Biochemist: The target is a DUF937 domain-containing protein from Alcaligenaceae: MTMSLLNSVLSRAASVVLGKDQKEQATLLTAFLQAVNQYPGGINGLLEAFKQGGLGAVVQSWMSQGENLPIAPAQLQQVLGHSMVDDLVSKTGLNQDSVLNHLSSLLPVVVDKIFSQNNNTVNDSGQVDMSQVMSTVFAMLTKK

The starting binder is a nanobody: EVQLVESGGGLVQAGGSLRLSCVASGIGADLDYAAWYRQPPGNERDWVATIAGSVTLYADSVKGRFTVSRDNAKNTLYLQMNSLEPEDTATYYCWDMERDIWGQGTLVTVSS

Predicted structure:
Amino acid sequence: MTMSLLNSVLSRAASVVLGKDQKEQATLLTAFLQAVNQYPGGINGLLEAFKQGGLGAVVQSWMSQGENLPIAPAQLQQVLGHSMVDDLVSKTGLNQDSVLNHLSSLLPVVVDKIFSQNNNTVNDSGQVDMSQVMSTVFAMLTKK
Amino acid sequence: EVQLVESGGGLVQAGGSLRLSCVASGIGADLDYAAWYRQPPGNERDWVATIAGSVTLYADSVKGRFTVSRDNAKNTLYLQMNSLEPEDTATYYCWDMERDIWGQGTLVTVSS
């Protein structure tokens, strides 16, 4: 095998960065970000709902330096409620379990990125600046 | 190898319209997961709109004025830009999310 042929094969394999799960995550993340800005109080309102549901320490870990505490799909569903989960199912075409499993994996990282070192992504009314979020968060899906 | 080529940019007066195109070519090319970004002169590249499977999302600054659409038969992503403002002046880039590749960009200049 020549070096040119080997490099060509490796280059093609490396150029595809989204598999099936990552495509589902991209679709769901796009729908979720839309839903967050429609949530009462925006992202801040949603995070307050987690605190009211007894998950304050979990949310705080996502917003601070250090290790992000996990959230279970059942805990996530309890806080988001039926209406939001059903909306995400309808928009994405994913089933409820897939929506909750993907979100339980994505949400700690998304919140961490929204509230990381550059805190210009959320205004005083809790609205997320989509331009900054999309530039930052979606880069995560392609960097694996 | 997949390549993206943007076109349709130019000089337009405020209030006018332009339609940008991004043509994907190469084996396995499609634009089911793609986005438009723009880079204003002297600034960083900013997100404009995303199509991710069945879902579309727009930056607040362009919502209601810009529309992304796709023609799968032509492997082409479109950005319809209406009610253009001088602040929309930028180089517009197409991004293939699935392959993490960018086009070379097309310049849009909106005069007052």
């Amino acid at each position: 095998m020549t070096m040119s042929l080997l490099n060509s094969v490796l280059s093609r394999a490396a150029s595809v960065v989204l598999g099936k799960d990552q495509k589902e995550q991209a679709t769901l993340l796009t729908a979720f970000l839309q839903a967050v800005n429609q949530y009462p109080g925006g992202i801040n309102g949603l995070l307050e709902a987690f605190k009211q549901g007894g998950l304050g320490a979990v949310v705080q870990s996502w917003m601070s330096q250090g290790e992000n505490l996990p959230i279970a799909p059942a805990q996530l569903q309890q806080v988001l409620g039926h209406s939001m989960v059903d909306d995400l199912v309808s928009k994405t075409g994913l089933n409820q379990d897939s929506v909750l499993n993907h979100l339980s994996s994505l949400l700690p990282v998304v919140v961490d990125k929204i509230f990381s070192q550059n805190n210009n992504t959320v205004n005083d009314s809790g609205q997320v600046d989509m331009s900054q979020v999309m530039s930052t968060v979606f880069a995560m899906l392609t960097k694996k | 190898e997949v390549q993206l080529v943007e076109s349709g940019g130019g000089l337009v007066q405020a209030g006018g319209s332009l339609r940008l195109s991004c043509v994907a070519s190469g084996i396995g090319a499609d634009l089911d997961y793609a986005a438009w970004y723009r880079q204003p002169p002297g600034n960083e590249r900013d997100w404009v709109a995303t199509i991710a499977g069945s879902v579309t999302l727009y930056a607040d600054s362009v919502k209601g004025r810009f529309t992304v659409s796709r023609d799968n038969a032509k492997n082409t992503l479109y950005l319809q830009m209406n009610s253009l403002e001088p602040e929309d002046t930028a180089t517009y880039y197409c991004w293939d999310m699935e392959r993490d590749i960018w086009g070379q960009g097309t310049l849009v200049t909106v005069s007052s």

Where do they meet?

Structural biologist: On a mostly helical surface with an adjoining loop. All structures and binding effects here are computed, not measured, and numbering is sequential along each chain. The binder's CDR1 loop meets target Lys23, Ala26 and Thr27. CDR2 lies across target Thr30, Lys91 and Met134, while CDR3 reaches target Val17, Leu18, Lys23 and Phe138.

Biochemist: Can I order the binder with Met97→Thr without worrying about losing binding?

Structural biologist: No, predicted binding drops sharply. In CDR3, Met97 rests against target Leu18 and Phe138, whereas threonine only grazes target Thr142. It is probably too short to cover that hydrophobic patch.

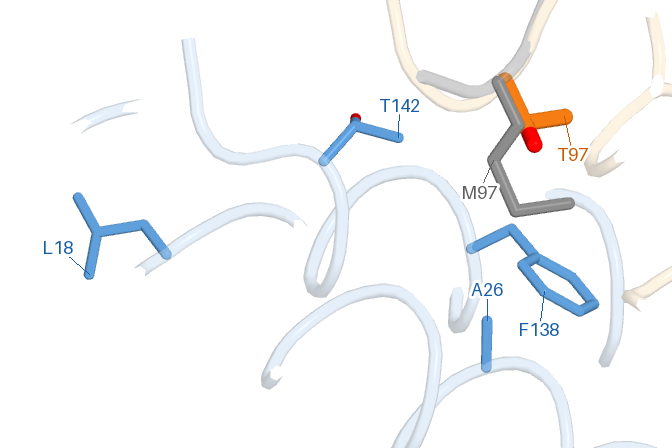
Met97→Thr, with the old side chain gray, the new one orange, and target Leu18, Phe138 and Thr142 blue. Only one of the repeated predictions is pictured each time, with dashes for its possible hydrogen bonds; a bond that most other predictions lack is treated as absent in the text.

Biochemist: Would the Ala52→His variant bind more weakly than the running best, or more strongly?

Structural biologist: More weakly, by prediction. This CDR2 alanine's backbone hydrogen-bonds to target Thr27. Histidine instead bonds to target Ala26 and Thr30 and touches Phe138, while binder Ser54 loses its bond to target Lys91. Accommodating the ring may cost more than the new contacts return.

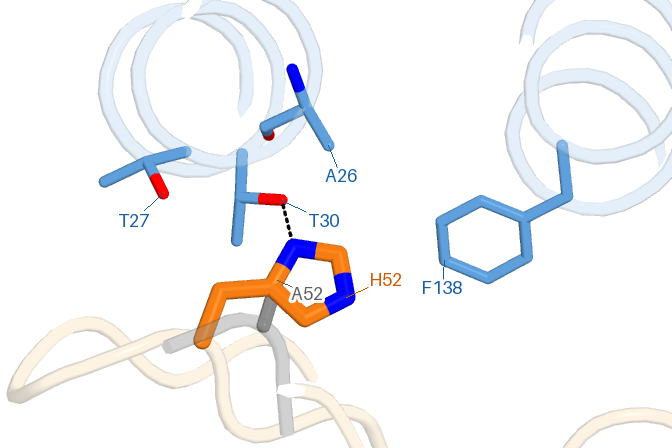
Ala52→His with target Ala26, Thr27, Thr30 and Phe138.

Biochemist: Categorise Arg99→Lys: affinity-enhancing, affinity-reducing or affinity-neutral.

Structural biologist: Affinity-reducing, as modelled. The CDR3 arginine only brushes target Ser15 and Val17, and lysine brushes Ser15 alone. Such faint contacts don't explain the loss.

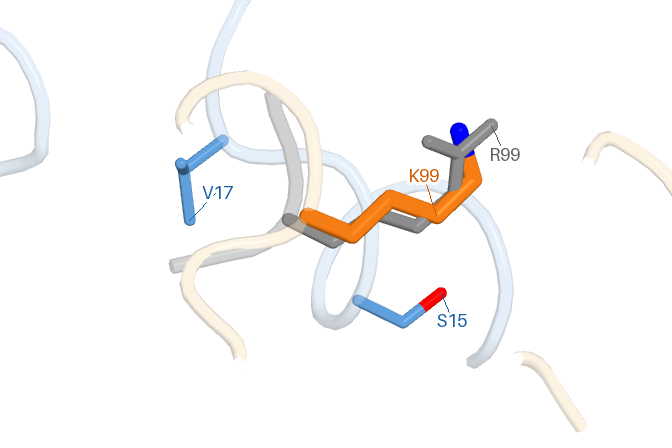
Arg99→Lys with target Ser15 and Val17.

Biochemist: With Ser54→Asp, does the binder become less sticky toward the target?

Structural biologist: No, it is predicted to be about equally sticky. Aspartate gives up this CDR2 serine's hydrogen bond to the target's Lys91 backbone and finds no lasting partner. Gains elsewhere may compensate, including a bond from binder Thr56 to target Gln34. The starting design remains the running best.

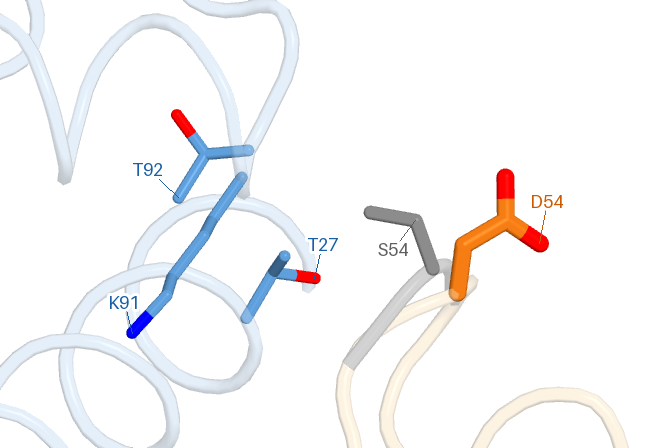
Ser54→Asp with target Thr27, Lys91 and Thr92.

Biochemist: Can I order Gly53→Pro, Val55→Asp and Ala59→Phe together without losing binding?

Structural biologist: No, expect a steep drop, and the variant cannot be placed reliably on the target. Of these CDR2 residues, only Val55 has substantial contacts beforehand, with target Thr27, Thr30, Ala31 and Lys91. Burying a charge there could hurt, as could stiffening the loop with proline, but the effects can't be separated.

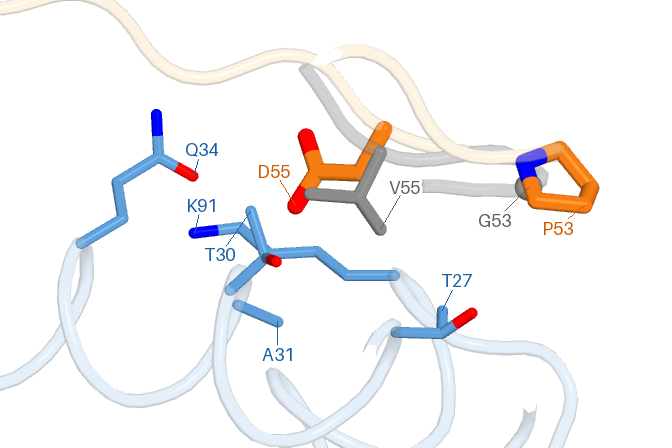
Val55→Asp and Gly53→Pro, laid onto the earlier design's pose, with target Thr27, Thr30, Ala31 and Lys91.

Biochemist: Would Gly53→Asn make binding weaker or stronger?

Structural biologist: Stronger, the prediction says, so it joins the running best. Both residues merely skim target Thr27. Elsewhere, binder Thr56 gains a hydrogen bond and Leu57 trades target Thr30 for Leu33, while binder Ala52 and Ser54 lose their bonds. The contacts offer no clear explanation.

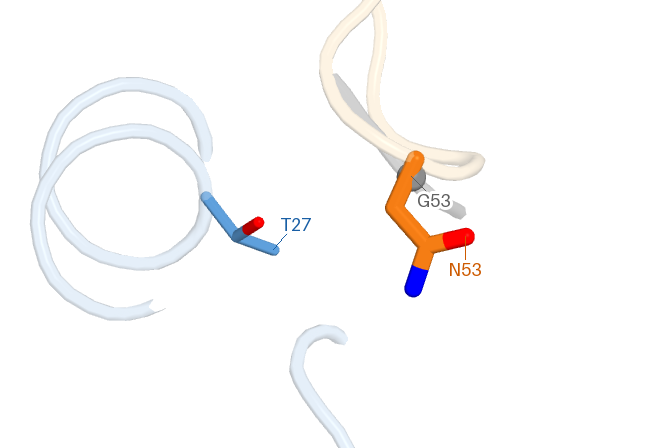
Gly53→Asn with target Thr27.

Biochemist: How would you categorise Met97→Tyr: enhancing, reducing or neutral?

Structural biologist: It is computed to enhance affinity, and is carried forward. Tyrosine keeps methionine's contacts with target Leu18 and Phe138, and CDR2 gains some packing. Given the threonine result, this patch seems to favor a large side chain with a broad nonpolar face.

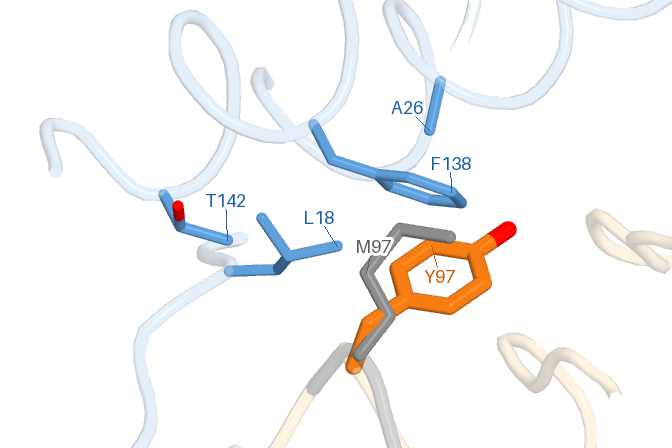
Met97→Tyr with target Leu18, Ala26 and Phe138.

Biochemist: With Tyr33→Phe, Leu57→Phe and Asp100→Lys, does the binder become less sticky?

Structural biologist: No, it is predicted to become stickier, and all three enter the running best. The pose shifts. In CDR1, Phe33 gives up tyrosine's hydrogen bond to target Thr27 but adds target Leu18, Met134 and Phe138. In CDR2, Phe57 keeps target Met130 and Met134 and exchanges Leu33 and Gln34 for Thr30 and Val133. CDR3 position 100 moves from target Val17 to Ala14.

Binder Asp30 and Asp32 also gain salt bridges to target Lys23. Better hydrophobic coverage and charge pairing plausibly help, though no single change can take the credit.

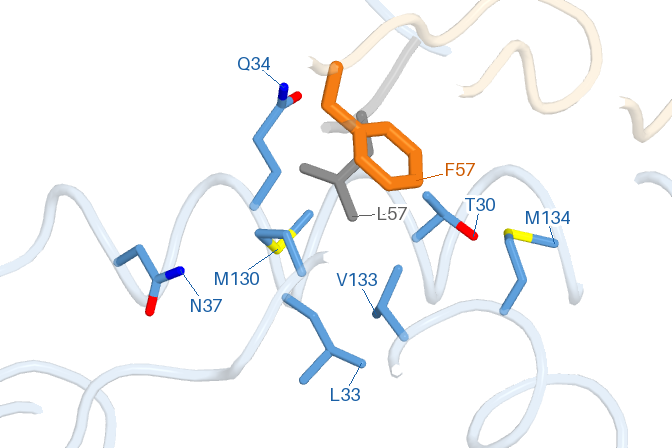
Leu57→Phe with target Thr30, Met130, Val133 and Met134.

Biochemist: Can I order Asp30→Thr, Phe33→Asp and Tyr97→Arg and count on keeping binding?

Structural biologist: No, modelled binding falls heavily, and no dependable arrangement emerges. The variant removes a salt bridge to target Lys23 and replaces both rings that now lie against target Met134 and Phe138 with charges. That probably suits a greasy surface poorly, although each change's share is unknown.

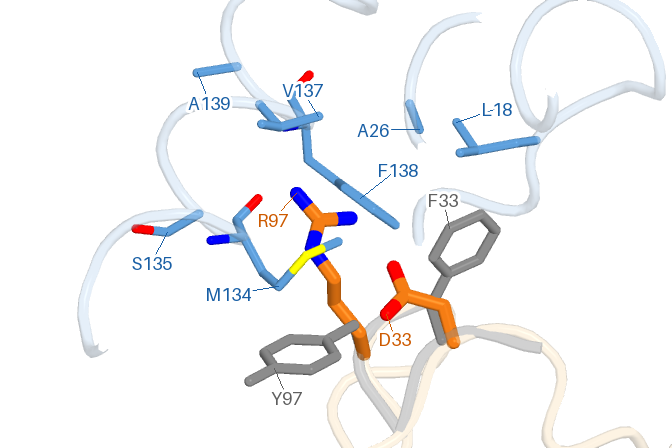
Tyr97→Arg and Phe33→Asp, laid onto the earlier design's pose, with target Leu18, Met134 and Phe138.

Biochemist: Would Glu98→Trp bind more weakly or more strongly than the running best?

Structural biologist: More weakly, as computed. In CDR3, Glu98 forms a salt bridge with target Lys23 and hydrogen-bonds to the target backbone at Val16 and Leu18. Tryptophan touches only target Gln22 and Phe138, and binder Asp30 loses its salt bridge too. Bulk apparently cannot replace that polar network.

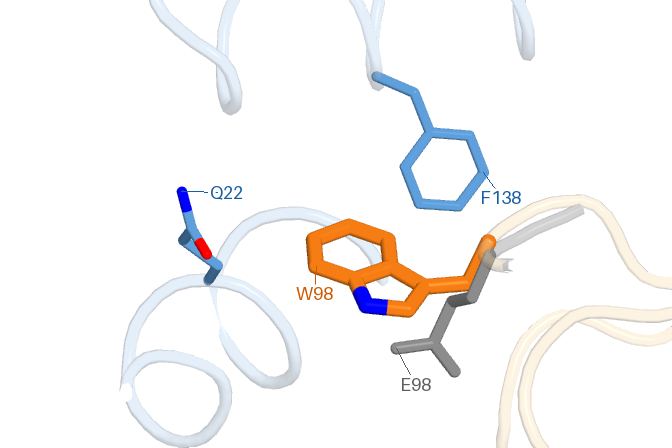
Glu98→Trp, with the old binder laid onto the new pose, beside target Gln22 and Phe138.

Biochemist: Is Asn53→Gln affinity-enhancing, affinity-reducing or affinity-neutral?

Structural biologist: Roughly neutral in the prediction, so Asn53 stays. In the running best, it now touches and hydrogen-bonds to target Thr27. Glutamine does the same, suggesting that either amide can reach.

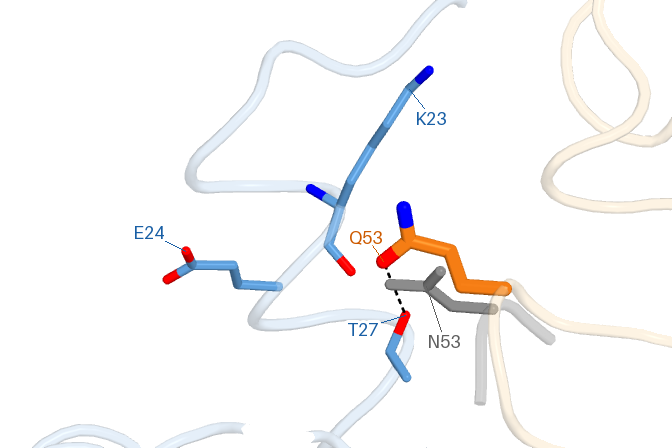
Asn53→Gln with target Lys23, Glu24 and Thr27.

Biochemist: Does Ala52→Gly make the binder less sticky?

Structural biologist: Yes, far less by prediction, and its placement becomes uncertain. Ala52 now nestles against target Thr30 and Met134. Glycine removes the methyl group and frees the backbone, which may leave a gap or loosen CDR2.

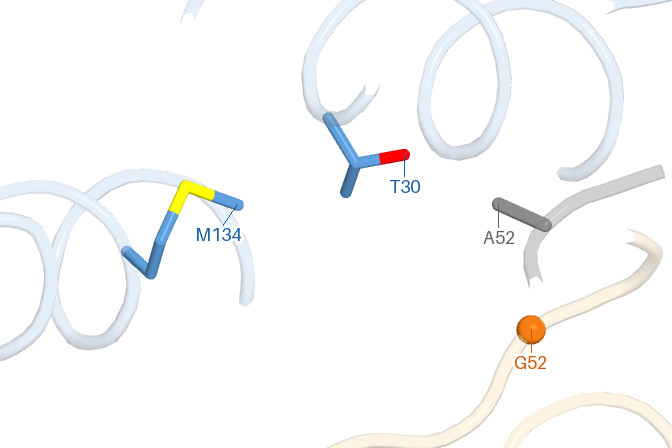
Ala52→Gly with target Thr30 and Met134.

Biochemist: Can I order Ala52→Phe without risking binding?

Structural biologist: No, a large loss is expected. There is no trustworthy pose from which to read new contacts, but the ring probably overfills alanine's space beside target Thr30 and Met134.

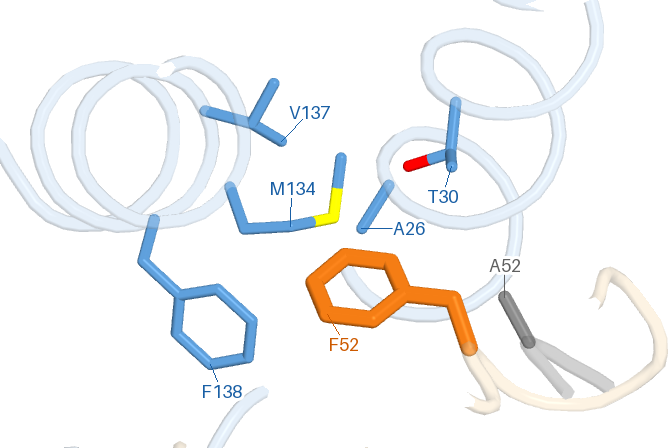
Ala52→Phe with target Ala26, Thr30, Met134 and Phe138.

Biochemist: Would combining Asn53→Tyr, Ser54→Val and Glu98→Met weaken binding or strengthen it?

Structural biologist: Weaken it greatly, according to the prediction. Binder Tyr53 touches target Thr27 without asparagine's hydrogen bond. Binder Val54 meets target Thr92 but lacks the bond to target Lys91 that serine has regained in the running best. Binder Met98 contacts target Leu18 and Phe138 without glutamate's salt bridge or hydrogen bonds. The combined loss of polar pairing is a likely cause.

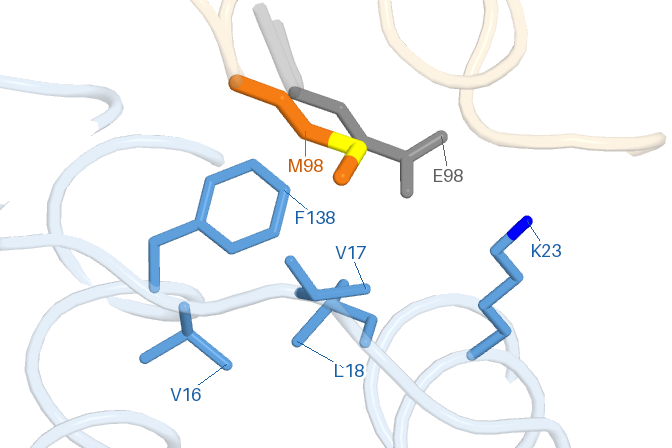
Glu98→Met with target Val16, Leu18, Lys23 and Phe138.

Biochemist: Categorise Ala52→Tyr by its effect on affinity.

Structural biologist: Strongly affinity-reducing, as modelled, with no convincing placement. Tyrosine presumably crowds target Thr30 and Met134. Since glycine, histidine and phenylalanine also fare worse, alanine seems close to the size this spot accepts.

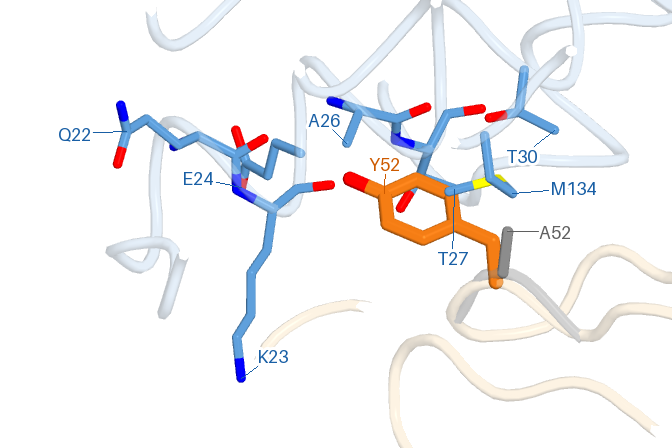
Ala52→Tyr, laid onto the earlier design's pose, with target Ala26, Thr27, Thr30 and Met134.

Biochemist: Which design comes out best overall?

Structural biologist: The one carrying Tyr33→Phe, Gly53→Asn, Leu57→Phe, Met97→Tyr and Asp100→Lys. Its interface is modelled with confidence, and its predicted binding is far better than the starting design's.

Its sequence is: EVQLVESGGGLVQAGGSLRLSCVASGIGADLDFAAWYRQPPGNERDWVATIANSVTFYADSVKGRFTVSRDNAKNTLYLQMNSLEPEDTATYYCWDYERKIWGQGTLVTVSS

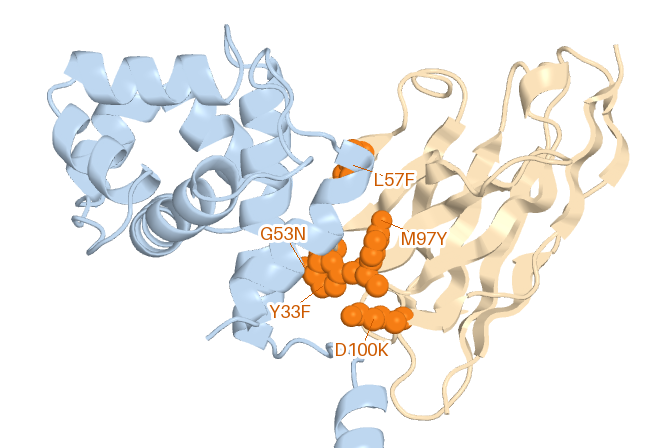
The final complex, with the target pale blue, the binder pale orange and side chains that differ from the start as orange spheres.

Biochemist: So what does this target want from a binder?

Structural biologist: The predictions favor a hydrophobic center edged with polar partners. Aromatic rings at binder positions 33, 57 and 97 cover target Leu18, Met130, Val133, Met134 and Phe138, though only Tyr97 shows its benefit as a single change. Among those rings, binder position 52 does best as a small alanine.

At the edge, they favor binder Asp30, Asp32 and Glu98 around target Lys23, with Glu98 also bonding to the target loop's backbone. An amide at binder position 53 suits target Thr27, and arginine is preferred to lysine at 99 for unclear reasons.

They argue against glycine or a ring at 52, a short polar residue at 97, and trading the acid at 98 for hydrophobic bulk. Charges at 33, 55 and 97 also look unfavorable, though that evidence comes only from combined changes.